A tyrosine on a strand of human RNA-binding protein 12 (RBM12) marks the site that this antibody Fv is modelled to bind, together with a nearby phenylalanine and several basic side chains.

Target sequence: FCVYLKGLPFEAENKHVIDFFKKLDIVEDSIYIAYGPNGKATGEGFVEFRNEADYKAALCRHKQYMGNRFIQVHPITK

Starting design: VH: QVQLVQSGAEVKKPGASVKVSCKASGYTFTSYYMNWVRQAPRQGLEWMGMIQPSEGETRYAQKFKDRVTMTRDTSTSTVYMELSSLRSEDTAVYYCARSGWDTGDYYFDYWGQGTLVTVSS VL: DIVMTQTPLSLSVTPGQPASISCRSSESLLYSEDETYFYWYLHKPGQPPQLLIYLGSNRASGVPDRFSGSGSGTDFTLKISRVEAEDVGVYYCMQSIEMPYTFGGGTKVEIK

Modelled complex:
């Protein structure tokens, strides 16, 4: 149960992803934030949820704000 | 039809507070953000912040964060904006304006008629 | 904060003639190769602002087709193909890609 994240702030860290998905049962070790050669986030990321209910709730947070920019939450198929 | 009706004009002294109301009708009140935008005389439009009425979550422009409070009453479908420690530069017309929440339509499709707040000594 | 810069500050137009208003943003308003979070509003005397153009180039409901928005990334233009008396007011551009939402300084359009 994985989601793909777009539009992440370039200062994004794992703690911001955890806070964005607060009250959902995320697999914290699954959090991946893509970084460019300059050490800043490229705007992409991935995270896994432990169950289907929390995965569906995560998809409903699409276009909600992380800091002062909204982010996109998309389903992933393997 | 969507309608946003604001409270009447106010005259205040510097240092006082003002609370402007915005009553919504014609749509599901809790499904949209309510924003506040002001315009000082001979100035442009300035976004102050927004509230999500269902849980009352607010996001304020940094400029106003320490002085503005937005609240709502879901039973009357009304949003309130309170601005404290008023200064003469806070003299403006204050508008409420709705934007999409679930759709991510972060633009203002309907606006209230505006409330003139005058701050003078 | 994203700065929105409009030109000109004012525009005096003969009825029936075209008008063009420019807006530049200090940062790109294109979200992840998807949508452009850029808008035009018209503030007529005695009325609240009204939405004209959303997401870069889409006309809002009820807006005449003489209004068109164009542009990309950081440079945007509103064109009025034939200005009418009812088009008088102040035009504002806005971005909503990042909070705080910010407006341009406005362009006053008048009929001469």
């Amino acid at each position: 149960f994985c989601v793909y994240l777009k539009g992440l702030p370039f200062e994004a860290e794992n703690k911001h992803v955890i806070d964005f998905f607060k009250k959902l049962d995320i697999v914290e070790d699954s959090i991946y934030i893509a970084y460019g050669p300059n050490g800043k986030a490229t705007g992409e990321g991935f995270v896994e949820f432990r169950n289907e209910a929390d995965y569906k709730a995560a998809l409903c947070r699409h276009k909600q704000y992380m800091g002062n920019r909204f982010i996109q939450v998309h389903p992933i198929t393997k | 039809q969507v309608q946003l009706v604001q409270s009447g004009a106010e005259v205040k002294k510097p240092g006082a507070s003002v609370k402007v109301s915005c009553k919504a009708s014609g749509y599901t009140f809790t499904s949209y953000y309510m924003n506040w935008v002001r315009q000082a005389p001979r100035q442009g439009l300035e976004w102050m912040g927004m509230i999500q009425p269902s849980e009352g979550e607010t996001r304020y422009a940094q400029k106003f964060k320490d002085r503005v409070t937005m609240t709502r009453d879901t039973s009357t479908s009304t949003v309130y904006m309170e601005l404290s420690s008023l200064r003469s530069e806070d003299t403006a017309v204050y508008y409420c304006a709705r934007s999409g929440w679930d759709t991510g339509d972060y633009y203002f499709d309907y606006w209230g008629q505006g409330t003139l707040v005058t701050v003078s000594s | 904060d994203i700065v929105m810069t409009q030109t000109p500050l004012s525009l005096s137009v003969t009825p029936g003639q075209p008008a063009s208003i420019s807006c530049r943003s200090s940062e790109s308003l294109l979200y992840s190769e998807d949508e452009t979070y850029f808008y035009w509003y018209l503030h007529k005397p005695g009325q609240p602002p009204q939405l004209l153009i959303y997401l870069g180039s889409n006309r809002a409901s009820g807006v005449p087709d003489r209004f068109s928005g164009s542009g990309s990334g950081t440079d945007f233009t509103l064109k009025i193909s034939r200005v009418e008396a009812e088009d008088v007011g102040v035009y504002y551009c806005m971005q909503s890609i990042e909070m705080p939402y910010t407006f341009g300084g406005g362009t006053k359009v008048e009929i001469k």

All structures here are predicted, and every statement about binding rests on a computed assessment of their interfaces, not on measurement. Numbering is sequential along each chain rather than following an antibody scheme. Binder residues carry the prefix VH or VL, and residues without one belong to the target.

In the starting model, VH M50, VH R59, VH Y106 and VL M99 surround target Y65, while VH Y106, VL Y31 and VL Y37 lie against F70. VL E35 and VL E98 form salt bridges with K63 and R69, respectively. Each step makes one substitution in the running best and is compared with it.

In step 1, VL Y37W in CDR-L1 is predicted to impair binding. The tyrosine hydrogen-bonds to K63 and rests against F70. The larger indole may be unable to do both, but the variant has no reliable pose to confirm this. The starting design remains the running best.

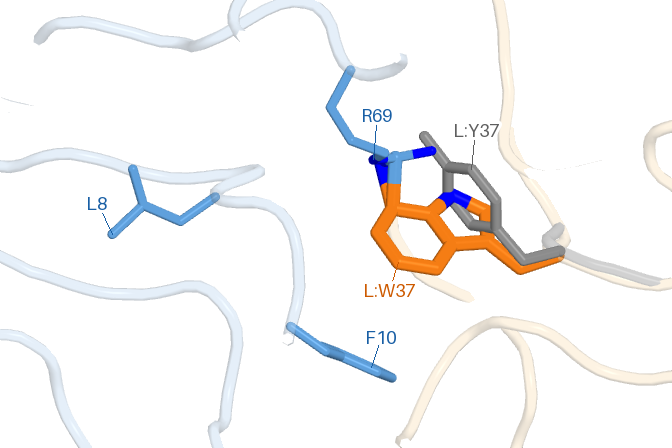
VL Y37W is shown near target L8, F10 and R69, with the old binder laid onto the new pose, the old side chain gray, the new one orange and target residues blue. Throughout, dashed lines are the polar contacts of just the one model drawn; only those that persist from model to model count as bonds in the text.

Step 2, VL S32T in CDR-L1, is predicted to improve binding. Serine only grazes K6 and G7, whereas threonine packs against K6. Its extra methyl group probably adds contact with the lysine while preserving a small, polar side chain. The substitution is carried forward.

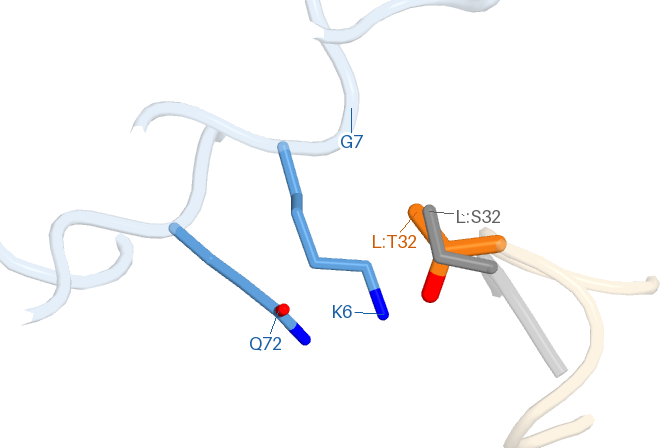
VL S32T is shown with target K6, G7 and Q72.

VL S96V in CDR-L3, step 3, is predicted to impair binding and is dropped. The serine lies at the margin of Y65 and F70. The valine variant cannot be placed with confidence, so crowding by its branched side chain is only a possible explanation.

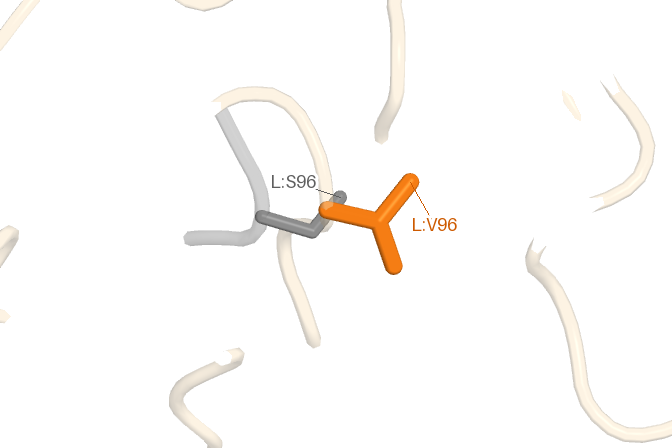
VL S96V is shown with no target residue close enough to be drawn.

At step 4, VL Y31T in CDR-L1 is predicted to impair binding severely. The tyrosine spans G7, F70 and Q72 and hydrogen-bonds to the F70 backbone. No dependable pose emerges with threonine, which is probably too short to cover this surface. Tyrosine stays.

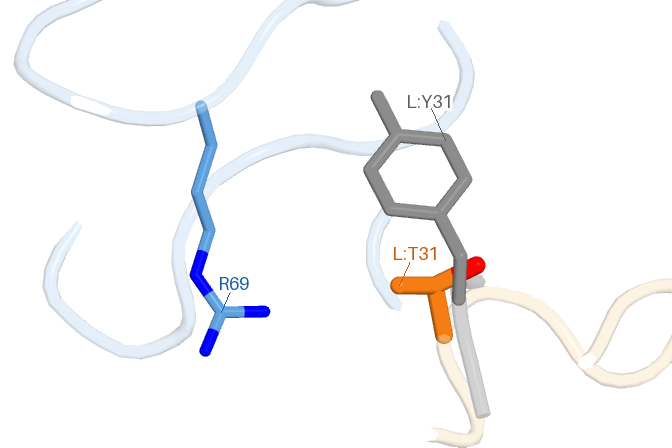
VL Y31T is shown near target R69, with the old binder laid onto the new pose.

Step 5 introduces VL I97M in CDR-L3, which is predicted to impair binding. Isoleucine makes only glancing contact with N68, R69 and F70, and the pose with methionine is uncertain. The contacts do not explain the loss, and the running best is unchanged.

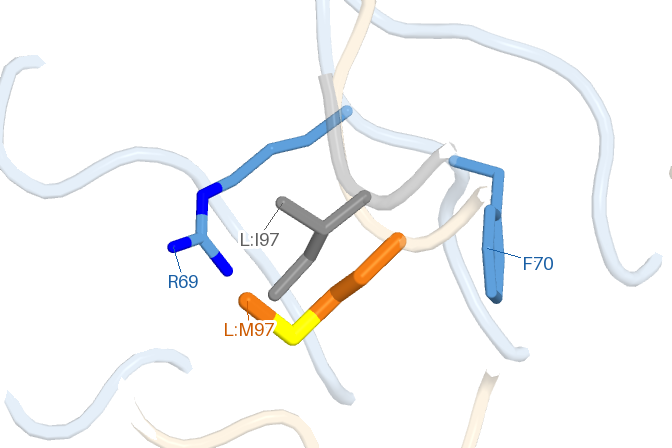
VL I97M is shown with target R69 and F70.

In step 6, VL M99L in CDR-L3 is predicted to improve binding. Both residues pack against Y65 and N68 and share a backbone-to-backbone hydrogen bond with N68, so no new contact accounts for the gain. Leucine is less flexible and may fit the tyrosine ring more snugly. It joins VL S32T in the running best.

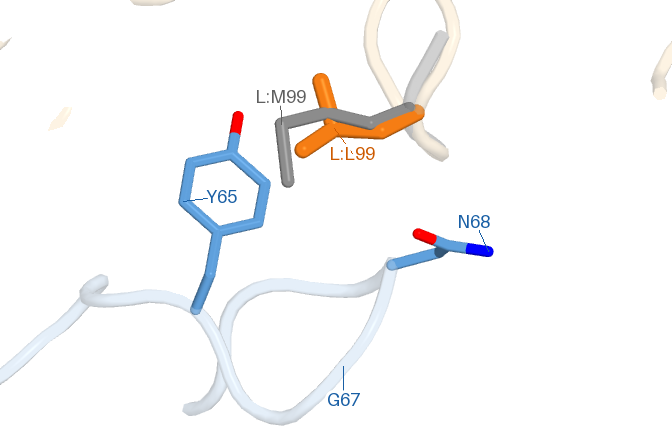
VL M99L is shown with target Y65, G67 and N68.

VL T32H, step 7, is predicted to impair binding. Histidine lies against G7 instead of K6. Elsewhere, VH W101 in CDR-H3 loses its packing and hydrogen bonds with Q64, although VH R59, VH Y106 and VL Y31 gain contacts. The bulkier ring may shift how the whole Fv sits. Threonine is retained.

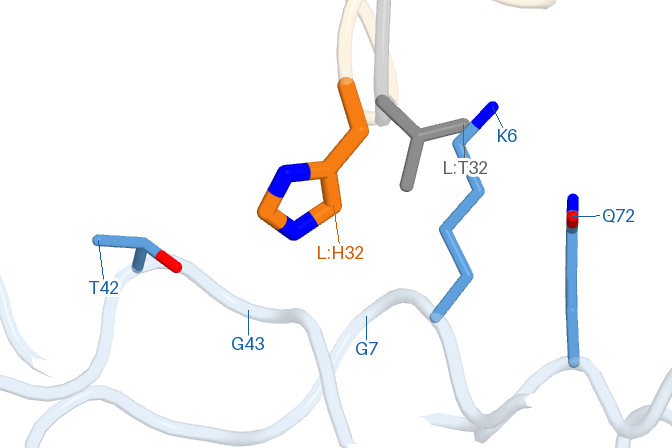
VL T32H is shown with target K6, G7, T42, G43 and Q72.

Step 8, VL L99D, is predicted to impair binding greatly. Aspartate keeps the backbone hydrogen bond and packing with N68 but loses Y65. VH W101 also loses its contacts with Q64, while the VH T103 backbone gains a hydrogen bond to K63. A short, charged side chain is probably a poor partner for the ring that both methionine and leucine cover. Leucine stays.

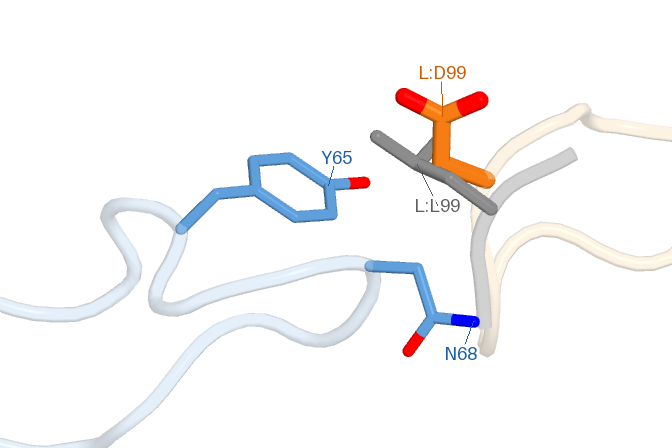
VL L99D is shown with target Y65 and N68.

At step 9, VL E33D in CDR-L1 is predicted to improve binding. Glutamate has no consistent target contact, and aspartate only brushes K63 and Q72. The larger changes lie elsewhere: the backbones of VH G104 and VL T32 gain hydrogen bonds to K63 and K6, respectively, and VL Y37 packs against K63, while VL E35 loses its salt bridge to that lysine. The shorter acid may let the loop settle more closely against the target. It is carried forward.

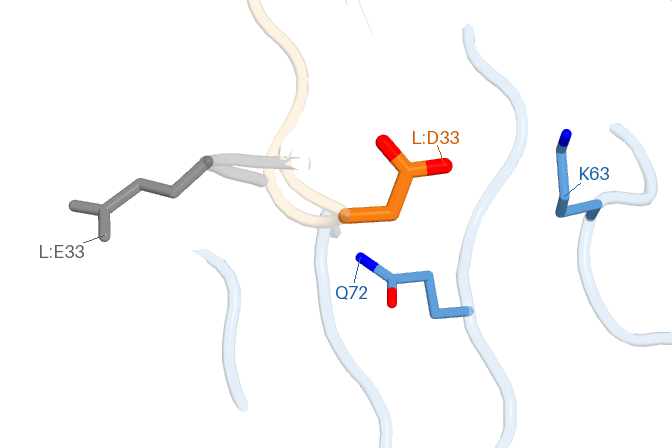
VL E33D is shown near target K63 and Q72, with the old binder laid onto the new pose.

With VL Y31F in step 10, predicted binding is essentially unchanged. Phenylalanine still covers G7, F70 and Q72 but lacks the hydroxyl that bonds to the F70 backbone. Among other shifts, VL D33 gains a salt bridge with K63 and VH W101 loses part of its contact with Q64. Set beside the threonine variant, this suggests that the ring matters more than the hydroxyl. The running best keeps tyrosine.

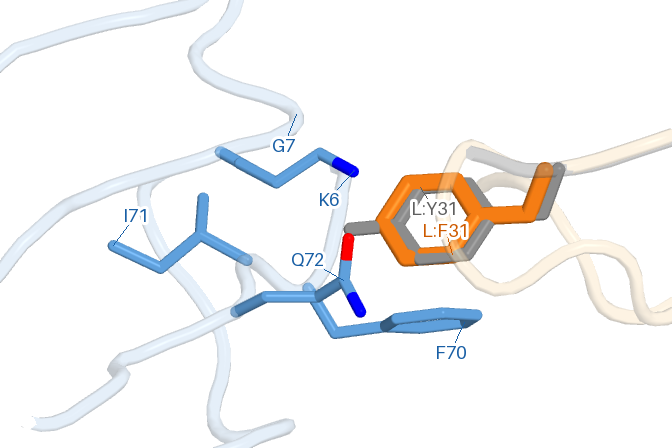
VL Y31F is shown with target K6, G7, F70, I71 and Q72.

Step 11 introduces VL T32R, which is predicted to impair binding sharply and is dropped. Threonine now packs against K6, bonds to it through the backbone and hydrogen-bonds to Q72. The arginine variant gives no trustworthy pose. As with histidine, size is a plausible cause, perhaps compounded by positive charge beside K6.

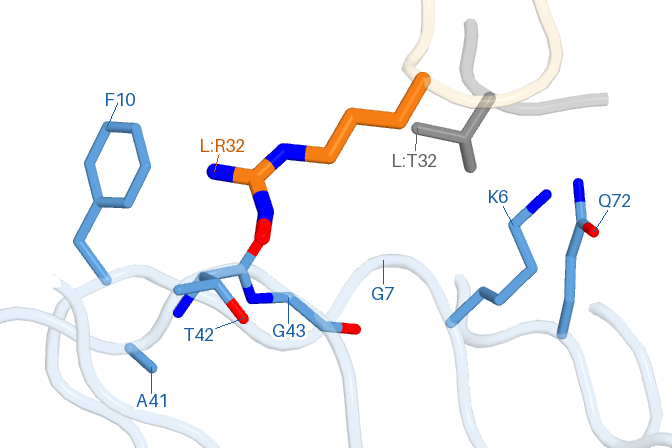
VL T32R is shown with target K6, G7, F10, A41, T42, G43 and Q72.

In step 12, VL I97R is predicted to impair binding severely. Where isoleucine merely skirts R69, arginine brings a like charge close to it. The backbone hydrogen bonds from VH W101 to Q64 and VH G104 to K63 disappear, as does VL Y31 packing against G7, though VH Y106 and VL D33 gain contacts with K63. Repulsion probably contributes, but the loss with neutral methionine suggests that shape also matters. Isoleucine is retained.

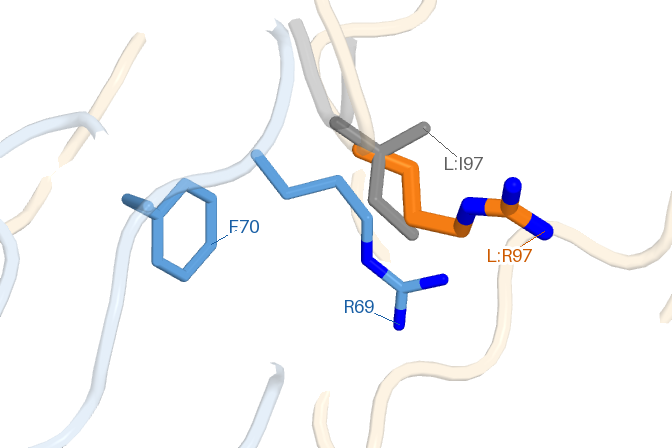
VL I97R is shown with target R69 and F70.

VH Y33V in CDR-H1, step 13, is predicted to leave binding about the same and is not adopted. The tyrosine rests against Y65, whereas valine makes no persistent contact. VL D33 gains a salt bridge with K63, while VH W101 loses its backbone bond to Q64 and VL Y37 its packing against K63. The other residues around Y65 may make this ring dispensable.

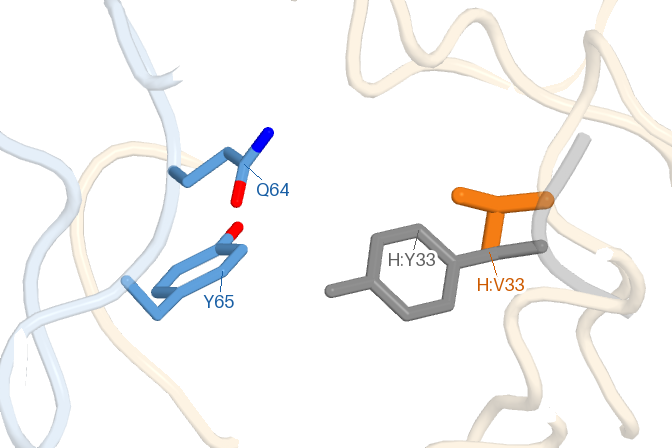
VH Y33V is shown with target Q64 and Y65.

At step 14, VH W101L in CDR-H3 has little predicted effect on binding. Leucine keeps the backbone hydrogen bond to Q64 but gives up the tryptophan's side-chain hydrogen bond and packing, and VL Y37 no longer packs against K63. A new hydrogen bond from VH Y33 to Q64 and packing of VL I97 against R69 may compensate. Tryptophan stays.

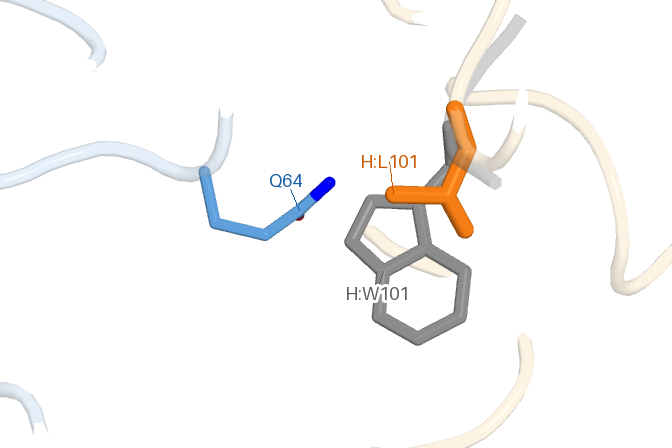
VH W101L is shown with target Q64.

The best design overall is that of step 9, which combines VL S32T, VL E33D and VL M99L. Together they are predicted to improve binding greatly over the start, and the interface is modelled with confidence.

Final design: VH: QVQLVQSGAEVKKPGASVKVSCKASGYTFTSYYMNWVRQAPRQGLEWMGMIQPSEGETRYAQKFKDRVTMTRDTSTSTVYMELSSLRSEDTAVYYCARSGWDTGDYYFDYWGQGTLVTVSS VL: DIVMTQTPLSLSVTPGQPASISCRSSESLLYTDDETYFYWYLHKPGQPPQLLIYLGSNRASGVPDRFSGSGSGTDFTLKISRVEAEDVGVYYCMQSIELPYTFGGGTKVEIK

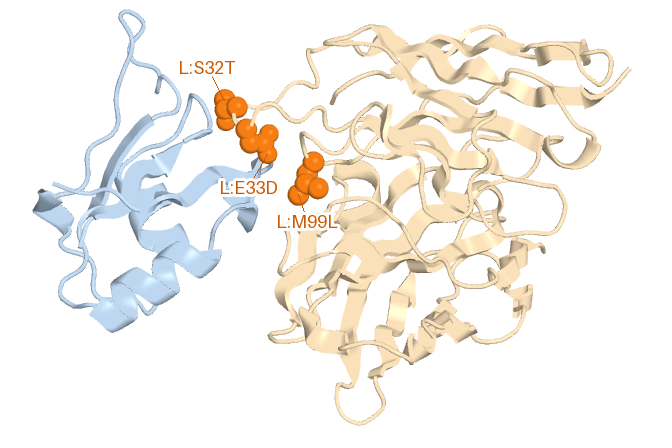
The whole final complex is shown with the target pale blue, the binder pale orange and the side chains that differ from the start as orange spheres.

The predictions favor a binder that covers Y65 and F70 with aromatic and nonpolar side chains and meets the surrounding basic residues with polar or acidic groups. Around F70, they favor an aromatic ring at VL 31 and tyrosine over tryptophan at VL 37. Against Y65, they favor a hydrophobic residue at VL 99, with leucine the best of those tried. Threonine suits VL 32 beside K6, aspartate is preferred to glutamate at VL 33, and VL S96 and VL I97 fare better than their replacements.

VH M50, VH R59, VH Y106 and VL Y101 also engage Y65 in the final model, and VL E27 and VL E98 pair with R69, although no substitution tests these positions. VH 33 and VH 101 each tolerate a smaller aliphatic residue. The changes to avoid, by these predictions, are removing the ring at VL 31, adding bulk at VL 32, placing an acid against Y65 at VL 99, and bringing positive charge next to K6 or R69.